Q: What is the target, and where does the binder sit?

A: It is a transposase IS200-like domain-containing protein from Campylobacterota, possibly just one domain of it. The site is mostly helical, mixing aromatic side chains with charged ones. All structures and binding outcomes here are computational estimates, and none has been measured.

Q: The binder is a nanobody, numbered sequentially along its chain, and these are the starting sequences.

Target: MPRRPRIEIAGYYYIINRGVDKMNIFRHPDDYEYFEELMCFYMKSYEITLHNYCLMSNHYHLLIETSTGNLSTFMRQLNMNYAIYYNKKYKRTGHLWQGRLGRIHVENRKEFISNRRNWNW

Binder: EVQLVESGGGLVQAGGSLRLFCAASGFTFSRKFMAWLRQAPGKRREWVALIDRLDITIYADSVKDRFTISRDNAKNTVSLQMNSLKPEDTAIYFCARVSLKEGDLWGQGTQVTVSS

A model of the two together, with the target as the first chain:
Amino acid sequence: MPRRPRIEIAGYYYIINRGVDKMNIFRHPDDYEYFEELMCFYMKSYEITLHNYCLMSNHYHLLIETSTGNLSTFMRQLNMNYAIYYNKKYKRTGHLWQGRLGRIHVENRKEFISNRRNWNW
Amino acid sequence: EVQLVESGGGLVQAGGSLRLFCAASGFTFSRKFMAWLRQAPGKRREWVALIDRLDITIYADSVKDRFTISRDNAKNTVSLQMNSLKPEDTAIYFCARVSLKEGDLWGQGTQVTVSS
């Protein structure tokens, strides 16, 4: 079994996740809204701070901060529940996301977070 | 003008049931995620149940299989059915509208007290 990166500690993380097969994961304005509201709920439930985000038709970017090291649980819930919504709405089965947690980059530098111009979105 | 008003709280014996109600006004209720949260003295607020606009529900592990959230879009109401109540369920319960862009809104809360 490959070793997983350590993502269960407090810190700053930026995440990219995308649909399988270059799928559009957001097809309608309502889909963007649904993801935003779902994200809002889980961030409050897991005490996650949202610093910035970007939703593109076939992928998303998040810059978040966790104080309790609960990142993988947050990401799992967010991605799973959005996939349930999407598959129900578009009458689809199977995996929506290319990876269960997406690509996660650990950043502990406070100045990187406060300088949004360092984001390549 | 935007309001959420909770009701139905009270005192109940452990093992009992209680149903909370929330009346919403001043916004497009059917398009919003609605939720219940609770806060006990000396504890952090806990989000216990969510219902989305397709009636898909999500529950905290602490209340799963005991609590049921539901909504009635015709009446602009959210309900929380609470079964098998435990003393640790004692809290002020708040109905909430969840919105990233507009911010959260919640009401004054309703007290639920579960005695042993």

What happens with K101L? The binder's Lys101, in CDR3, forms a salt bridge with target Glu36.

A: The predicted loss is large. No reliable binding arrangement emerges, but leucine cannot pair with a carboxylate, so the missing charge is a plausible cause.

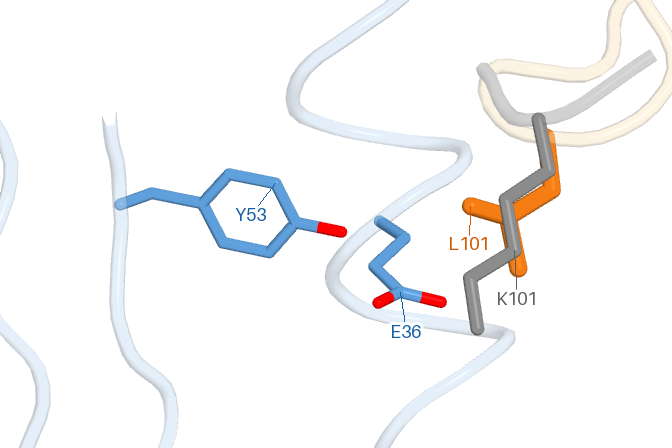
K101L is shown near target Glu36 and Tyr53, with the old side chain gray, the new one orange and target residues blue. Here and below, any dashes link polar atoms that lie close in one sampled model; some don't hold up in repeat predictions, and the text doesn't count them.

Q: And K101S, putting a small polar residue in place of that salt-bridging lysine?

A: It is computed to be unfavorable, though less severely, and its placement is also uncertain. Both replacements remove the positive charge, suggesting that polarity alone is insufficient.

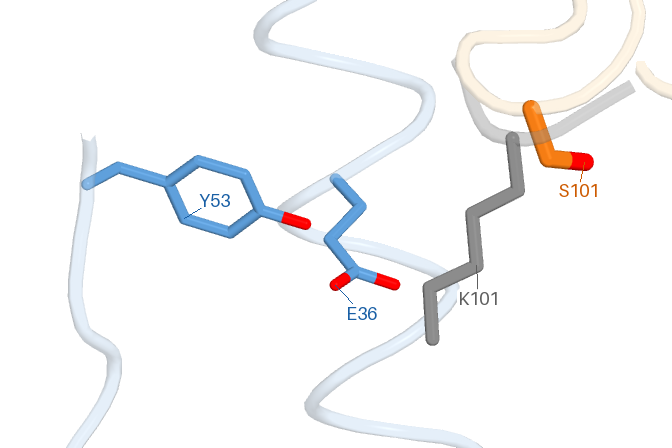
K101S is shown with target Glu36 and Tyr53.

Q: What about L50I/S99H? The binder's Leu50, in CDR2, rests against target Phe41, and its Ser99, in CDR3, makes a backbone hydrogen bond to target Glu37.

A: The calculation disfavors the pair. Without a dependable model of the complex, neither isoleucine's different branching nor histidine's bulk can be singled out.

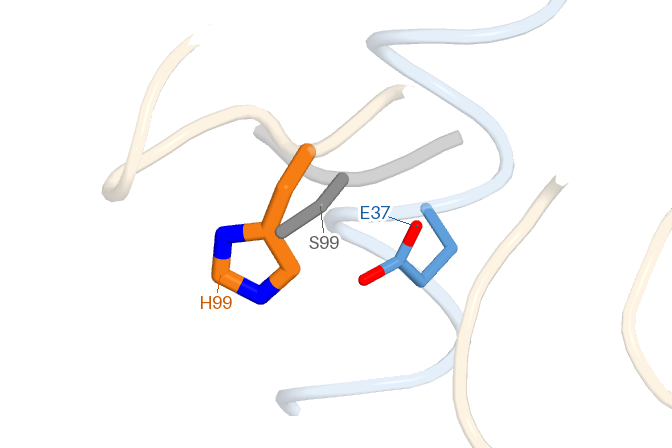
S99H appears beside target Glu37.

Q: How does F33L/L50Y fare? The binder's Phe33, in CDR1, lies against target Tyr34, Glu37 and Leu38, while Leu50 meets target Phe41.

A: It is predicted to be deleterious. The new contacts are unresolved; removing one ring and adding another may spoil the fit over this hydrophobic patch.

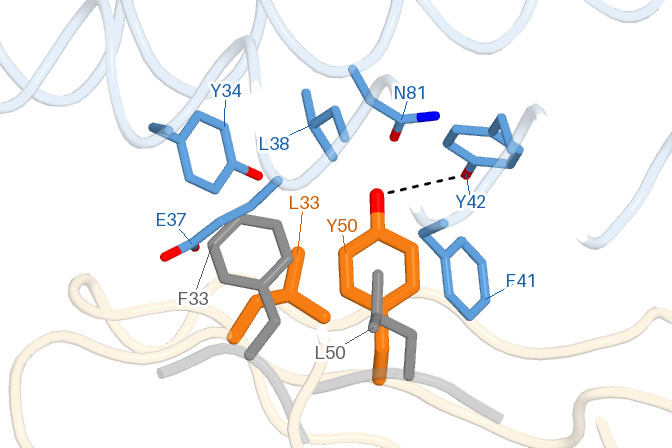
F33L/L50Y is drawn with target Tyr34, Glu37, Leu38, Phe41, Tyr42 and Asn81.

Q: And A35W/L54F? The binder's Ala35, in CDR1, grazes target Phe41, and its Leu54, in CDR2, contacts target Tyr85.

A: This candidate gives a large predicted loss, with no trustworthy pose. Tryptophan may be too big for an alanine's space, but the two effects cannot be separated.

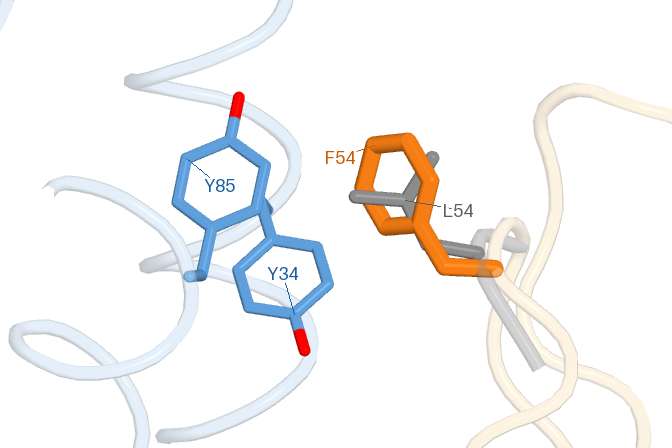
L54F is shown with target Tyr34 and Tyr85.

Q: What of F29L/R31G, in CDR1? The binder's Phe29 has no lasting target contact, while its Arg31 forms salt bridges with target Asp30 and Glu33.

A: The pair is computed to be unfavorable, and the binder's position is unclear. Glycine gives up the charge pairing, and either substitution could alter the loop's shape.

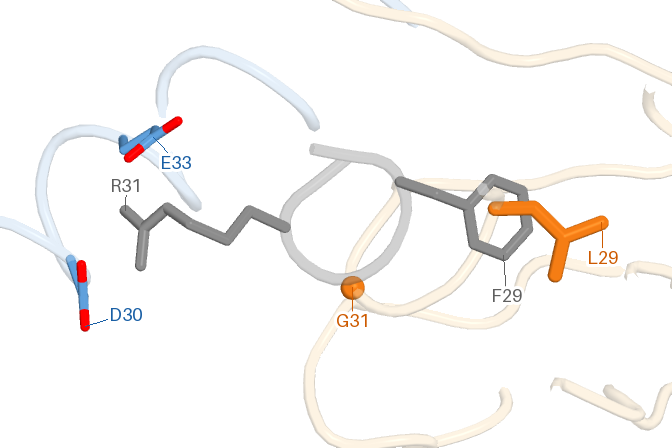
F29L/R31G is drawn with target Asp30 and Glu33.

Q: What does D52T/L100F do? The binder's Asp52, in CDR2, contacts and hydrogen-bonds to target Tyr34. Its Leu100, in CDR3, touches target Glu36, Cys40 and Tyr53, with a backbone hydrogen bond to Glu37.

A: The predicted gain is large, and this candidate replaces the starting design as the incumbent. Thr52 preserves the aspartate's contacts, while Phe100 keeps the leucine's and adds target Met39 and Trp119. The binder's framework Trp47 also gains a hydrogen bond to target Ser45. The ring probably fills a hydrophobic recess better, and shedding a negative charge may suit the acidic surroundings, but neither substitution is tested alone.

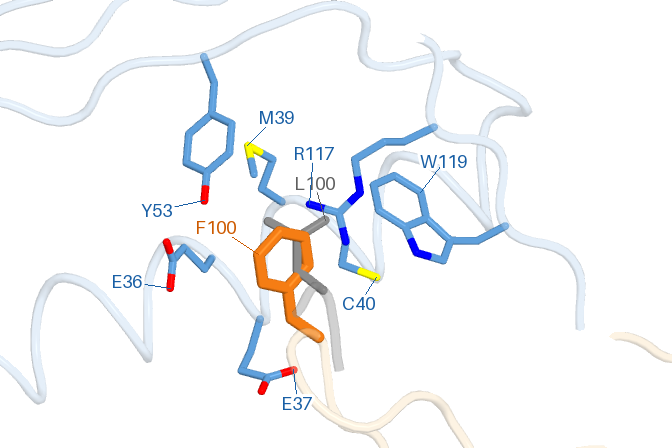
L100F is shown among target Glu36, Glu37, Met39, Cys40, Tyr53, Arg117 and Trp119.

Q: And L54Y? The binder's Leu54 now touches target Tyr85 and makes a backbone hydrogen bond to target Lys88.

A: The calculation favors it, so it joins the incumbent. Tyr54 retains both interactions and also lies against target Lys88 and Lys89. Its broad ring likely suits the lysines' hydrocarbon stems, with a hydroxyl that tolerates solvent. This hints that the earlier A35W/L54F suffered mainly from its tryptophan.

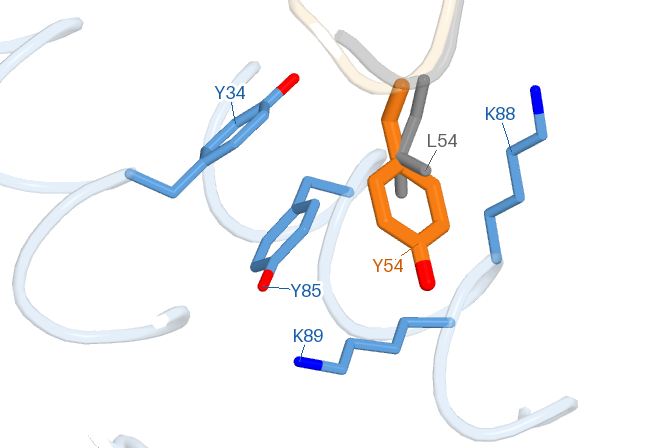
L54Y is shown with target Tyr34, Tyr85, Lys88 and Lys89.

Q: What about R53N/D104E? The binder's Arg53, in CDR2, touches target Tyr34 and hydrogen-bonds to the backbone of target Asp30. Its Asp104, in CDR3, forms a salt bridge with target Lys44.

A: The pair is predicted to be neutral, and the incumbent stays. Asn53 only brushes target Tyr34, Glu104 hardly reaches Lys44, and framework contacts with target Trp121 disappear. New contacts from the binder's Val98 to target Cys40 and Phe41 may compensate.

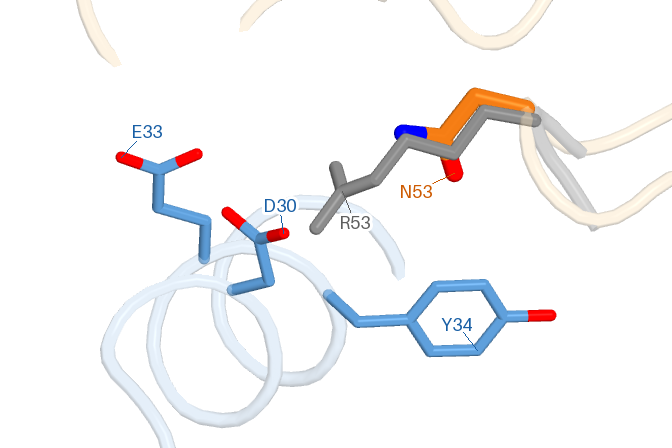
R53N is drawn with target Asp30, Glu33 and Tyr34.

Q: And V98I, where the binder's CDR3 valine leans on target Trp121?

A: The prediction is essentially unchanged, so valine stays. Ile98 meets the same tryptophan, and its extra carbon apparently adds little.

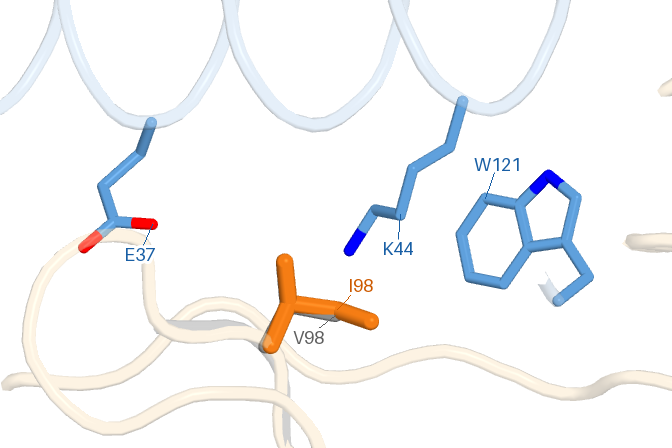
V98I appears with target Glu37, Lys44 and Trp121.

Q: How about R31S/R53K? The binder's Arg31 pairs with target Asp30 and Glu33, and its Arg53 engages the target's Asp30 backbone and Tyr34.

A: A predicted loss follows. Ser31 makes no persistent contact, Lys53 merely skims target Asp30 and Glu33, and the binder's Tyr54 loses some of its hold on the target lysines. As with F29L/R31G, removing Arg31 from beside an acidic patch may contribute.

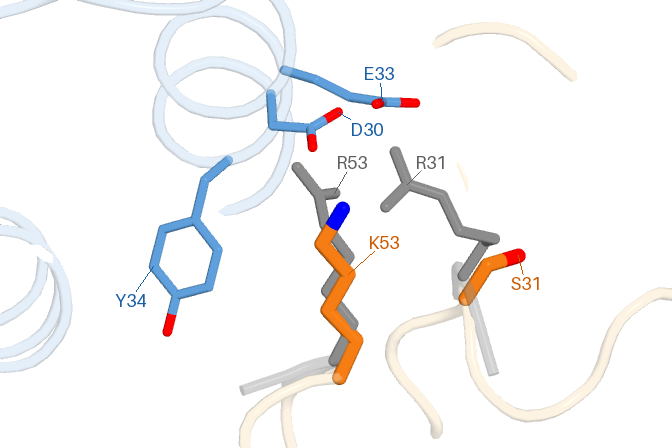
R31S/R53K is shown with target Asp30, Glu33 and Tyr34.

Q: What happens with S99H/F100M? The binder's Ser99 now scarcely meets target Glu37, while its Phe100 sits among target Glu36, Met39, Cys40, Tyr53, Arg117 and Trp119.

A: This is disfavored by the calculation. His99 makes only glancing contacts, and Met100 keeps most of the ring's partners but loses target Arg117. Flexible methionine may fill the recess less well, although histidine, present in both disfavored pairs that alter position 99 so far, could also be responsible.

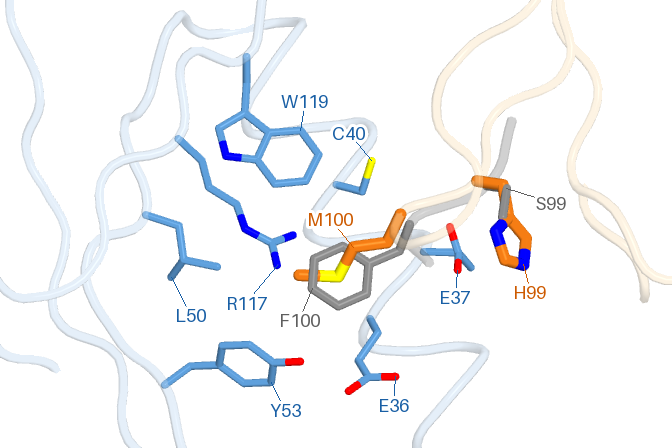
S99H/F100M is drawn with target Glu36, Glu37, Cys40, Leu50, Tyr53, Arg117 and Trp119.

Q: And L50S by itself, at the binder leucine that covers target Phe41?

A: It is computed to be strongly unfavorable. Ser50 still reaches Phe41, but the binder's Phe33 shifts toward that ring and away from target Tyr34. Small, polar serine probably covers the aromatic surface poorly, and new salt bridges from the binder's Arg53 do not make up for it.

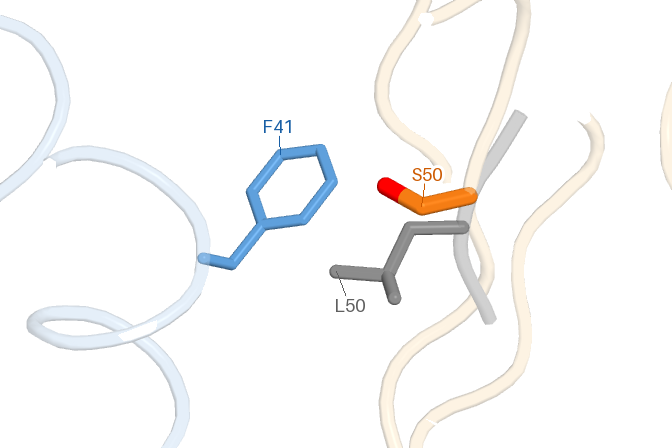
L50S is shown beside target Phe41.

Q: What of R53Q/S99Y? The binder's Arg53 touches target Tyr34 and bonds to the Asp30 backbone, and its Ser99 lightly meets target Glu37.

A: The combination is predicted to be deleterious. Gln53 keeps the Tyr34 contact without the hydrogen bond, and Tyr99 gains no real grip. Some framework contacts with target Trp121 and Ser45 vanish. Bulk at position 99 is a recurring suspect, though never isolated.

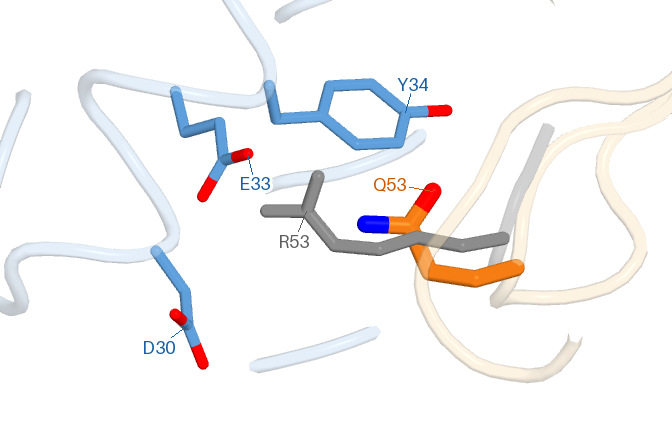
R53Q appears with target Asp30, Glu33 and Tyr34.

Q: And F33W, enlarging the binder ring that lies against target Tyr34, Glu37 and Leu38?

A: The calculation finds little difference, so phenylalanine remains. Trp33 has the same partners, while the binder loses Arg31's salt bridges and Thr52's hydrogen bond. The larger ring seems to fit at some cost to its neighbors.

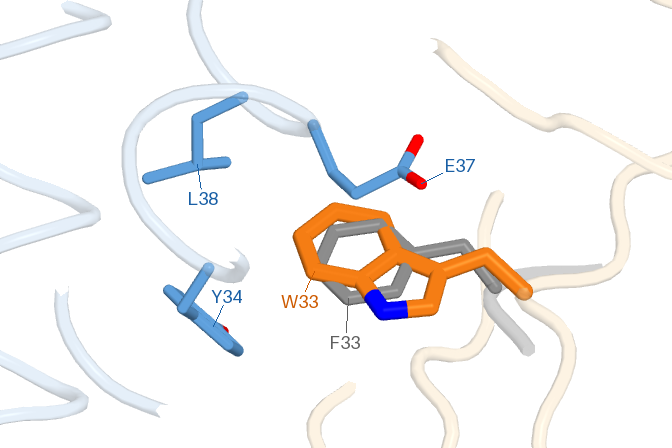
F33W is shown with target Tyr34, Glu37 and Leu38.

Q: What about M34V/R53S? The binder's Met34, in CDR1, has no consistent target contact, and its Arg53 engages the target's Asp30 backbone and Tyr34.

A: The pair is predicted to be beneficial and becomes the incumbent. Val34 likewise stays off the target, Ser53 only grazes target Tyr34, and the binder's Arg31 loses its salt bridge to target Glu33. The contacts do not explain this gain, and neither substitution can be credited alone.

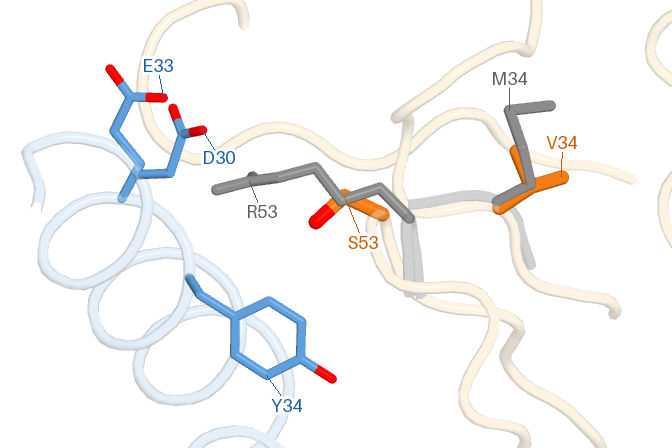
M34V/R53S is drawn with target Asp30, Glu33 and Tyr34.

Q: Which design is best overall?

A: That last one, carrying M34V/D52T/R53S/L54Y/L100F. It shows a large predicted gain over the start, with a confidently modelled interface.

Final binder: EVQLVESGGGLVQAGGSLRLFCAASGFTFSRKFVAWLRQAPGKRREWVALITSYDITIYADSVKDRFTISRDNAKNTVSLQMNSLKPEDTAIYFCARVSFKEGDLWGQGTQVTVSS

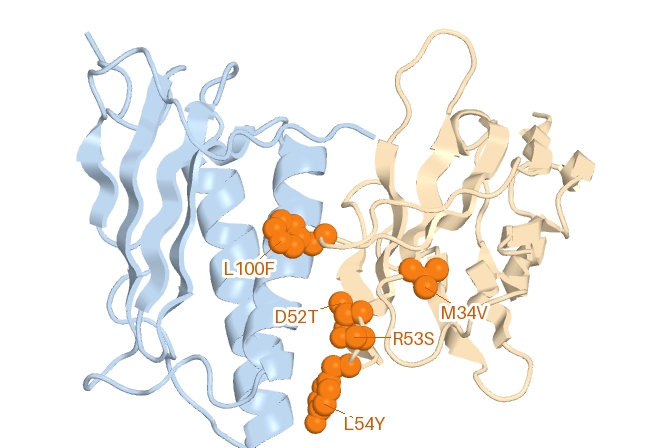
The whole final complex has the target pale blue, the binder pale orange and the side chains changed from the start as orange spheres.

Q: What does this target want from a binder?

A: The predictions favor hydrophobic coverage bordered by charge pairs. On the binder, that means an aromatic residue at 33 against target Tyr34 and Leu38, leucine at 50 beside Trp47 over target Phe41, and tyrosine at 54 along target Tyr85, Lys88 and Lys89. Phenylalanine at 100, reaching target Met39, Cys40, Tyr53 and Trp119, is favored in combination with Thr52, which hydrogen-bonds to target Tyr34.

The binder's Leu37, Val98 and Trp106 meet target Trp121, and its Ile56 and Ile58 lie along the helix bearing target Asn81 and Ile84. Around the edges, binder Lys101 pairs with target Glu33 in the final model, Arg44 with target Glu47, and Asp104 with target Lys44. Binder position 53 needs no long, charged side chain.

The predictions argue most directly against removing the binder's charge at 101 or placing serine at 50. Evidence from paired substitutions also cautions against bulk at 35 or 99 and against replacing Arg31.